Reshaping an antibody interface against phosphatidylinositol 3-kinase

This site on phosphatidylinositol 3-kinase posed a problem of mixed chemistry. Charged K41, E71 and D96 lay among polar groups and nonpolar side chains such as V59 and V92, so a binder had to cover hydrophobic surface while replacing hydrogen bonds to water.

Target sequence: GSPIPHHDEKTWNVGSSNRNKAENLLRGKRDGTFLVRESSKQGCYACSVVVDGEVKHCVINKTATGYGFAEPYNLYSSLKELVLHYQHTSLVQHNDSLNVTLAYPVYAQQRR

Starting antibody Fv: VH: QITLKESGPTLVKPTQTLTLTCTVSGFSVTRAFIHWIRQPPGKALEWLGVIYVEDETTYNAAFMSRLTITKDNSKNQVVLTMNNMDPVDTATYYCARLGPEMRFFAYWGQGTLVTVSS VL: DIQMTQSPSSLSASVGDRVTITCKASQDIMFIVAWYQQKPGKAPKLLIYDADDLLTGVPDRFSGSGYGTDFTFTISSLQPEDIATYFCQQAFSYPFTFGQGTKLEIK

Computed backbone of the complex, before any changes:
Amino acid sequence: GSPIPHHDEKTWNVGSSNRNKAENLLRGKRDGTFLVRESSKQGCYACSVVVDGEVKHCVINKTATGYGFAEPYNLYSSLKELVLHYQHTSLVQHNDSLNVTLAYPVYAQQRR
Amino acid sequence: QITLKESGPTLVKPTQTLTLTCTVSGFSVTRAFIHWIRQPPGKALEWLGVIYVEDETTYNAAFMSRLTITKDNSKNQVVLTMNNMDPVDTATYYCARLGPEMRFFAYWGQGTLVTVSS
Amino acid sequence: DIQMTQSPSSLSASVGDRVTITCKASQDIMFIVAWYQQKPGKAPKLLIYDADDLLTGVPDRFSGSGYGTDFTFTISSLQPEDIATYFCQQAFSYPFTFGQGTKLEIK
Repeated sequence: GSPIPHHDEKTWNVGSSNRNKAENLLRGKRDGTFLVRESSKQGCYACSVVVDGEVKHCVINKTATGYGFAEPYNLYSSLKELVLHYQHTSLVQHNDSLNVTLAYPVYAQQRR
Repeated sequence: QITLKESGPTLVKPTQTLTLTCTVSGFSVTRAFIHWIRQPPGKALEWLGVIYVEDETTYNAAFMSRLTITKDNSKNQVVLTMNNMDPVDTATYYCARLGPEMRFFAYWGQGTLVTVSS
Repeated sequence: DIQMTQSPSSLSASVGDRVTITCKASQDIMFIVAWYQQKPGKAPKLLIYDADDLLTGVPDRFSGSGYGTDFTFTISSLQPEDIATYFCQQAFSYPFTFGQGTKLEIK
């Protein structure tokens, strides 16, 4: 199929940021709009995503087996591989309040 | 308001099967994961397992041979069944749910003490 | 399984004292630890998650710190209502495991 915007890391990796800035970027966006940013937790990233009209935040761990949201799912060799997996797999397996996929990179929506 | 409440027998004889029910309100078991955790008197809490939305489960390996967690969606309930009870299984049993955005238990039932004795 | 070892098992302190409780994980769990308060006959109450994040509504005299294997829970100025058992929990991997608890009493 056609390449999806997730393959372009610049559409979702906002680099150095924080919870408040992520909430501002995602305010008013549809469910499944997301970004990846640095986390205040040492050595980690975070995913911020719109769920039911609210911005939710999930820490992305970096472990010896890879990036992930929790064991045993810390499996991905890069943030991009993690994002590509959760583009079609719901985050609900990690927390029942997160029934969403990483559907819409934050900067890709504005190009439409 | 989110609530969970455990119910079932308070006394069980050795070798018998324990059945406990967690009744929830403020949310549907069809959209939530429910965990079971127990606390022997004066001892650390022990995580038993979790049931997911689609009846999938993950159990603590120490208990998995005798533990079953199921749902009754029509009654908004989760059921714990533990076979071959022993006096060491005497504990307060809790059902619990993770808080949003975290992997830790923000919502607990009141707990029910189950005593295993002749 | 990841063992969580708490220290001390009991502690006696005066109102206004700074109280410190430690928890050691048997392997690196990063920051994926929580602290609970439990009063007699009650379910545990979550105070701190992800090592240092305070739940909304929890007084700011409670704090947590640590990364890797060594974690600290602190009450900056002990109040009479803080009498309880405190324990840590890891959620790095299944099964989730808990410290054995620290019983806190007033002198």

All structures and binding effects described here were predicted by computation, and none was measured. Numbering is sequential along each chain.

The first mutant combined heavy Y to R at position 52, heavy R to Y at position 97 and light D to E at position 50. It was strongly disfavored by the calculation. No reliable complex emerged, perhaps because heavy R97 had supplied a salt bridge to target D96. The starting design remained the current lead.

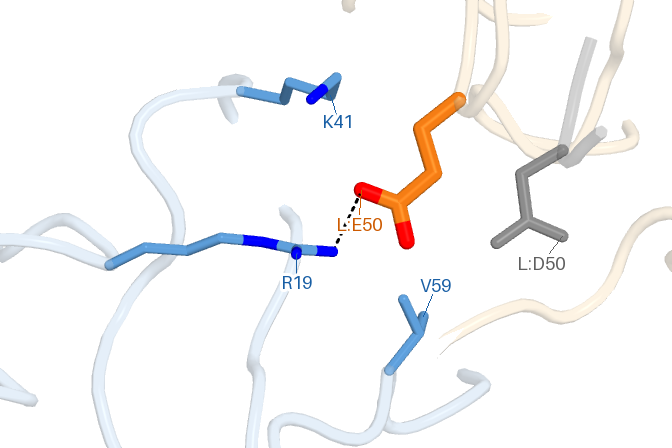
Light D to E at position 50, with the old side chain gray, the new one orange and target R19, K41 and V59 blue. Only one of the repeated predictions is pictured each time, with dashes for its possible hydrogen bonds; some don't hold up in repeat predictions, and the text doesn't count them.

With heavy V to R at position 53 and light F to W at position 92, predicted binding was stronger. The arginine grazed target V92, D96 and N99, where valine had made no lasting contact. Tryptophan lay against target T63 and E71 as phenylalanine had, possibly covering them better. This became the current lead.

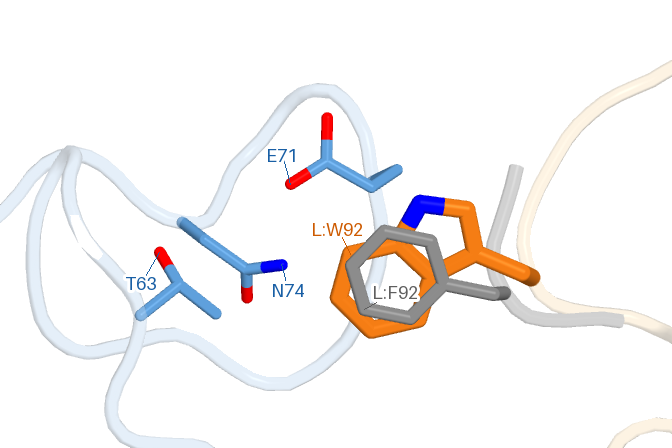
Light F to W at position 92, with target T63, E71 and N74.

Heavy R to Q at position 53 with light F to S at position 31 was predicted to be very damaging. Glutamine only brushed target V92, and serine gave up the ring's packing against target K41, C44 and V59. New contacts from light W92 and S93 apparently could not compensate.

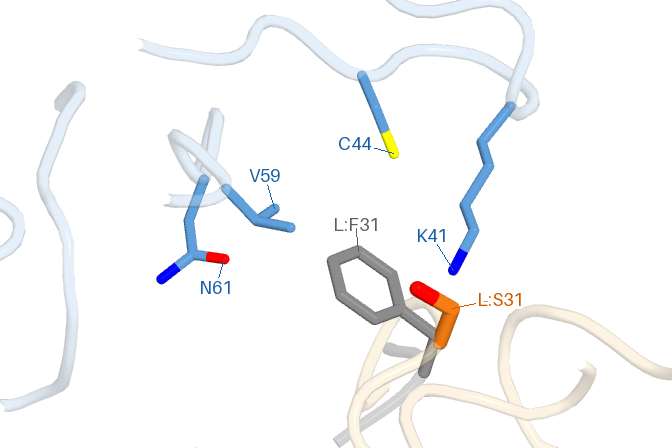
Light F to S at position 31, with target K41, C44, V59 and N61.

After heavy A to R at position 32 and light D to Q at position 53, predicted binding was far weaker, and the antibody could not be placed reliably. Arginine may have crowded the space beside target D96, while glutamine lacked the charge that had paired with target K41.

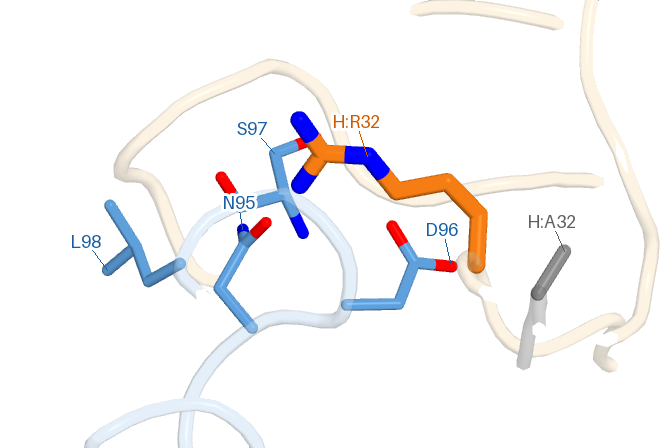
Heavy A to R at position 32, overlaid on the earlier pose, with target N95, D96, S97 and L98.

Heavy R to K at position 31 with light I to Y at position 32 was predicted to be advantageous and became the current lead. Isoleucine had scarcely reached target N61, whereas tyrosine packed against it and formed a hydrogen bond, a good match for an amide. The lysine only skimmed target D96. Heavy E101 lost its salt bridge to target R19, and light F31 its contact with target C44.

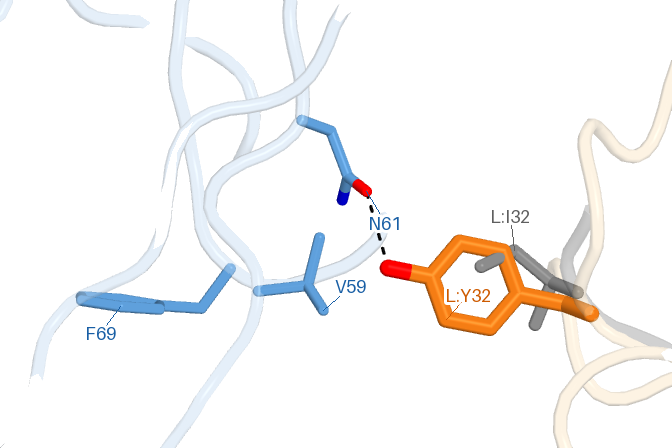
Light I to Y at position 32, with target V59, N61 and F69.

Three heavy swaps, F to H at position 33, E to N at position 54 and D to G at position 55, were together favored by the calculation. Histidine gave up target Q93 but kept the contacts with target V92 and D96, and its polar ring added a hydrogen bond to the V92 backbone. Heavy Y52 now covered target Q93, and heavy E101 gained a backbone hydrogen bond to target S97. Heavy positions 54 and 55 made no lasting contact, although removing their acids may have eased repulsion from target D96. All three swaps entered the current lead.

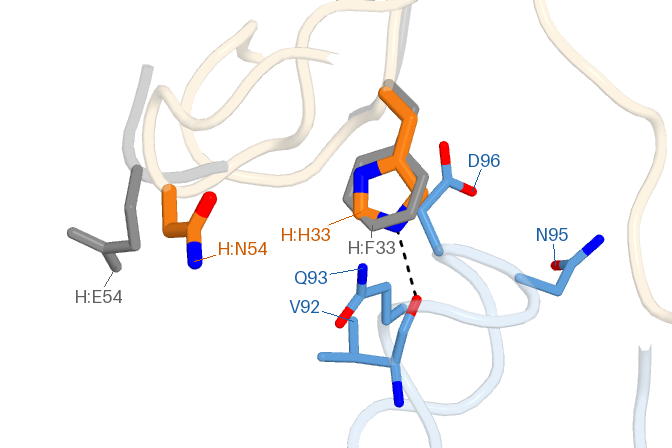
Heavy F to H at position 33 and E to N at position 54, with target V92, Q93, N95 and D96.

Light D to W at position 50 and S to H at position 93 weakened predicted binding. The backbone hydrogen bond to target K41 survived and histidine lay more fully against target E71, so the contacts did not explain the decline.

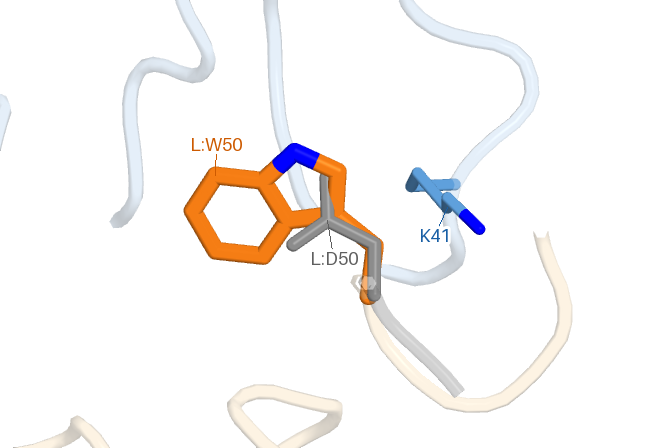
Light D to W at position 50, with target K41.

Light D to E at position 52 and S to N at position 93 were predicted to be tolerated, with essentially no change. The longer acid kept the salt bridge to target K41, and asparagine's added packing against target E71 brought no evident gain. Neither swap was kept.

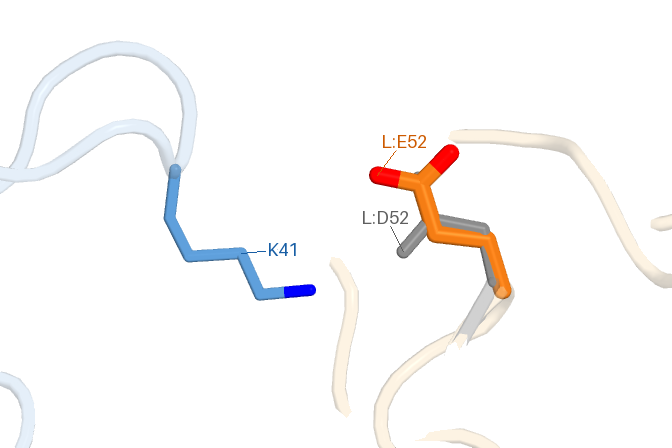
Light D to E at position 52, with target K41.

The mutant with heavy A to Y at position 32 and light F to W at position 31 was strongly disfavored by the calculation. Tryptophan lost target V59, while tyrosine still only grazed target D96. Heavy Y52, R97 and G99 lost their contacts with target Q93, D96 and N95, respectively, suggesting that the added bulk shifted the antibody.

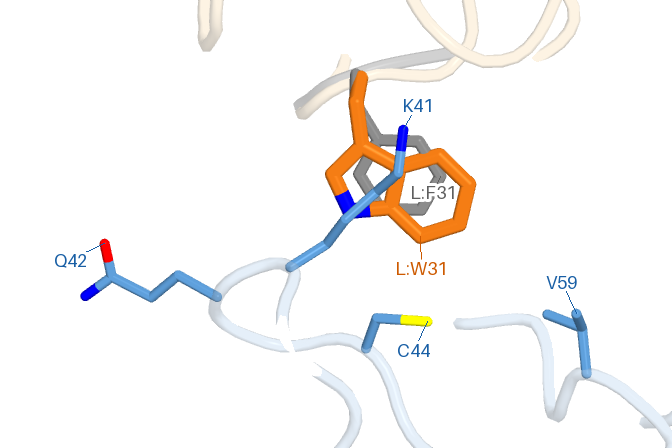
Light F to W at position 31, the old binder overlaid on the new pose, with target K41, Q42, C44 and V59.

Heavy K to R at position 31, H to T at position 33 and E to W at position 101 made predicted binding much weaker. Arginine, like lysine, hardly reached the target. Threonine hydrogen-bonded to target D96 but abandoned V92, and tryptophan traded bonds to target H57 and S97 for one to N95, apparently a poor exchange.

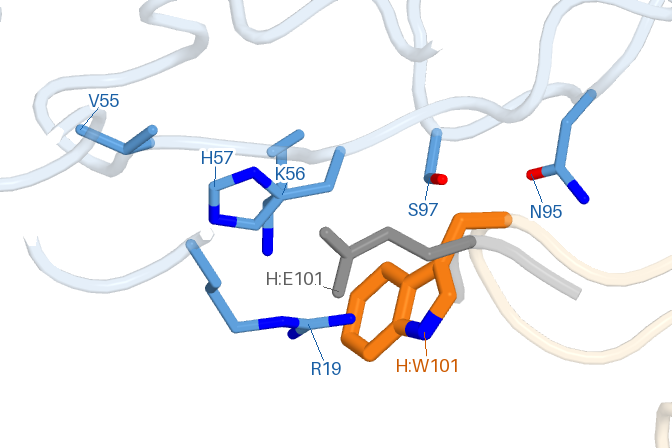
Heavy E to W at position 101, with target K56, H57, N95 and S97.

Heavy R to L at position 53 with light F to Y at position 31 was predicted to be damaging. Leucine preserved packing against target V92. Tyrosine gained a hydrogen bond to target N61 but lost C44, and heavy Y52 slipped off target Q93. The new bond may not have repaid the lost packing.

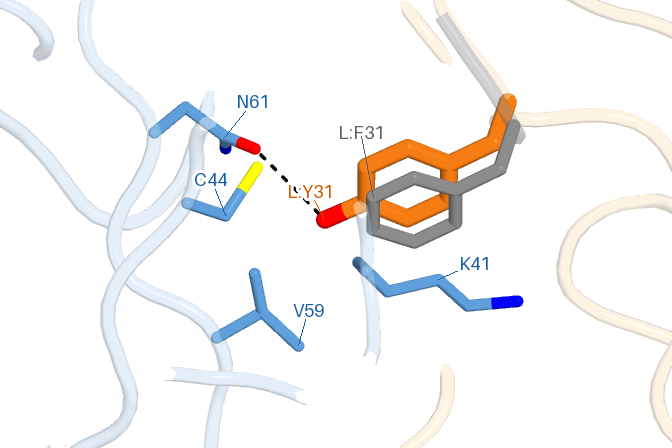
Light F to Y at position 31, with target K41, C44, V59 and N61.

With heavy R to N at position 97, L to Q at position 98 and R to L at position 103, predicted binding fell sharply. The salt bridge to target D96 vanished, as did faint contacts with target H94 and N95 and packing against target A70. Heavy H33 also stopped packing against target V92.

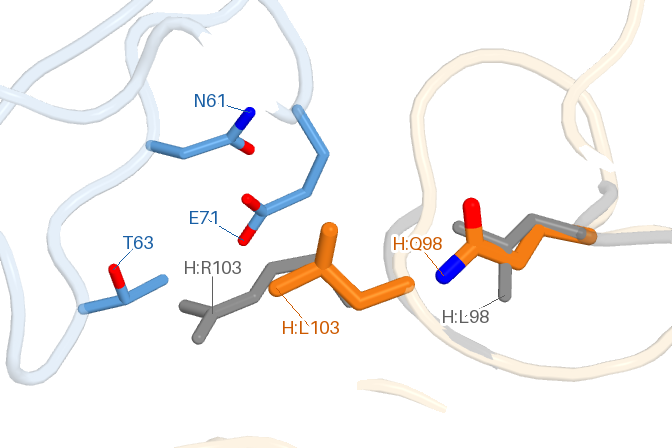
Heavy R to L at position 103 and L to Q at position 98, the old binder overlaid on the new pose, with target N61, T63 and E71.

Heavy R to N at position 97 with light W to K at position 92 was predicted to be severely damaging. No dependable complex was found. Asparagine could not replace the charge facing target D96, and lysine offered no ring to cover target T63 and E71, so either could have contributed.

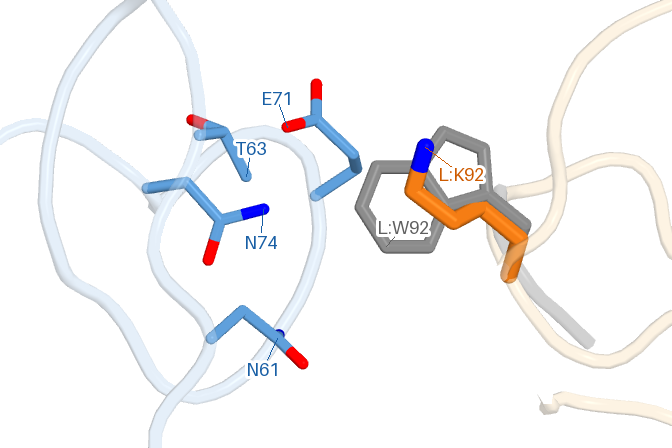
Light W to K at position 92, overlaid on the earlier pose, with target N61, T63, E71 and N74.

Heavy P to L at position 100 and E to Q at position 101 were disfavored by the calculation. Leucine, like proline, made only glancing contacts. Glutamine retained target K56 and H57 but lost the backbone bond to target S97. Losing proline's rigidity or glutamate's charge may have outweighed new contacts from heavy R53.

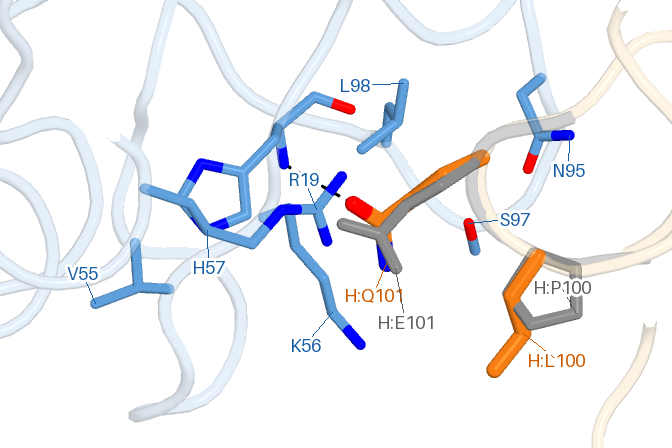
Heavy P to L at position 100 and E to Q at position 101, with target K56, H57, N95 and S97.

For heavy H to N at position 33 with light W to F at position 92, predicted binding was far weaker. Asparagine kept histidine's hydrogen bonds but not its packing against target V92, and phenylalanine lost target T63. Despite polar gains elsewhere, ring coverage appeared to matter.

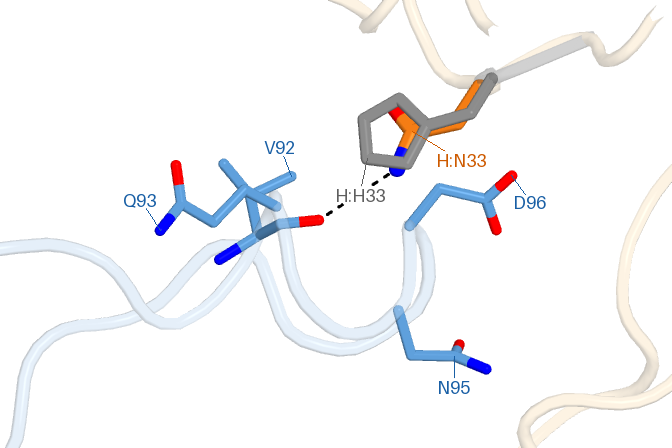
Heavy H to N at position 33, with target V92, Q93, N95 and D96.

Heavy R to V at position 53 with light W to F at position 92 was predicted to be damaging. Valine still rested against target V92, but the smaller ring lost target T63 and only skimmed A70 and E71, again suggesting a benefit from tryptophan's breadth.

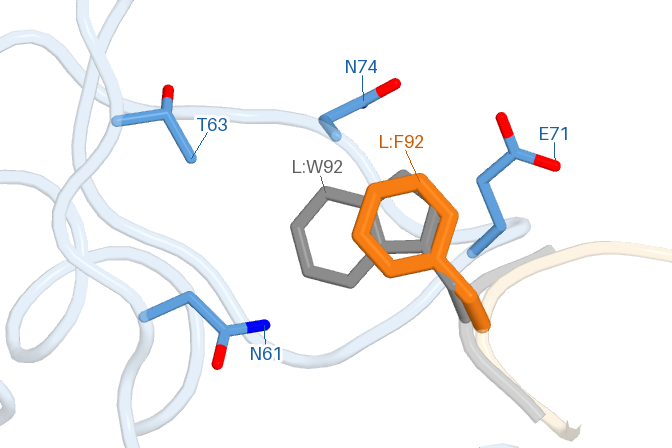
Light W to F at position 92, with target N61, T63, E71 and N74.

Light F to D at position 31 and Y to F at position 32 were heavily disfavored by the calculation. Aspartate formed a salt bridge to target K41, but light D53 lost its own, and light position 31 no longer covered target C44 and V59. Phenylalanine lay against target V59 and N61 without tyrosine's hydrogen bond.

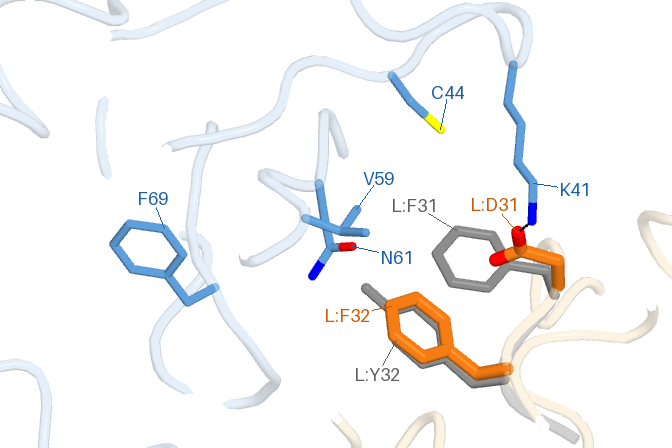
Light F to D at position 31 and Y to F at position 32, with target K41, C44, V59 and N61.

Heavy K to F at position 31, L to H at position 98 and G to Q at position 99 greatly weakened predicted binding. With no trustworthy complex, the cause was uncertain. A side chain replacing glycine may have disturbed its backbone bond to target N95.

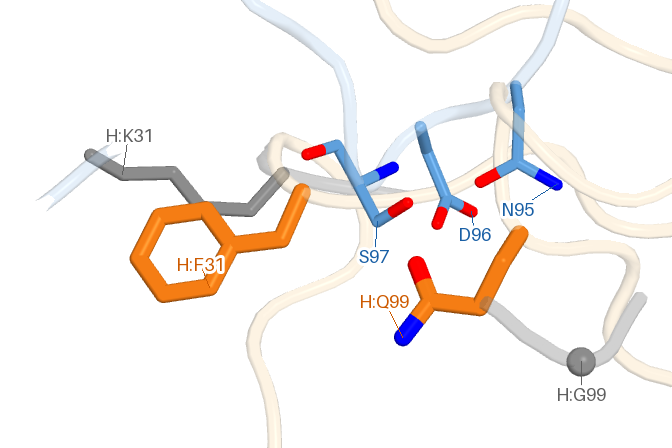
Heavy K to F at position 31 and G to Q at position 99, overlaid on the earlier pose, with target N95, D96 and S97.

The best design was the sixth mutant, with predicted binding far stronger than at the start. It had acquired heavy K31, H33, R53, N54 and G55, and light Y32 and W92.

Final sequence: VH: QITLKESGPTLVKPTQTLTLTCTVSGFSVTKAHIHWIRQPPGKALEWLGVIYRNGETTYNAAFMSRLTITKDNSKNQVVLTMNNMDPVDTATYYCARLGPEMRFFAYWGQGTLVTVSS VL: DIQMTQSPSSLSASVGDRVTITCKASQDIMFYVAWYQQKPGKAPKLLIYDADDLLTGVPDRFSGSGYGTDFTFTISSLQPEDIATYFCQQAWSYPFTFGQGTKLEIK

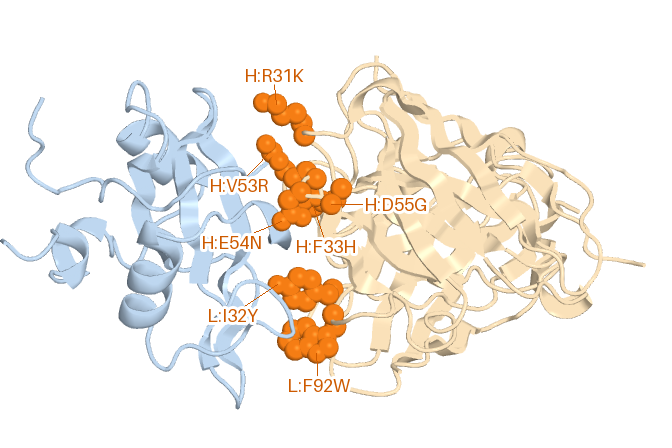
The final complex, with the target pale blue, the binder pale orange and side chains that differ from the start as orange spheres.

On the heavy chain, the predictions favored a positive R97 facing target D96, a polar ring at position 33 against target V92, and an intact loop from G99 to M102 hydrogen-bonding to target H57, N95 and S97. On the light chain, they favored phenylalanine at 31 over target C44 and V59, tyrosine at 32 for target N61, tryptophan at 92 across target T63 and E71, and acids around target K41. They disfavored mutants that added bulk at heavy 32, replaced light F31 or removed the charge of heavy R97. Because swaps always came in groups, each single-position preference remained an inference.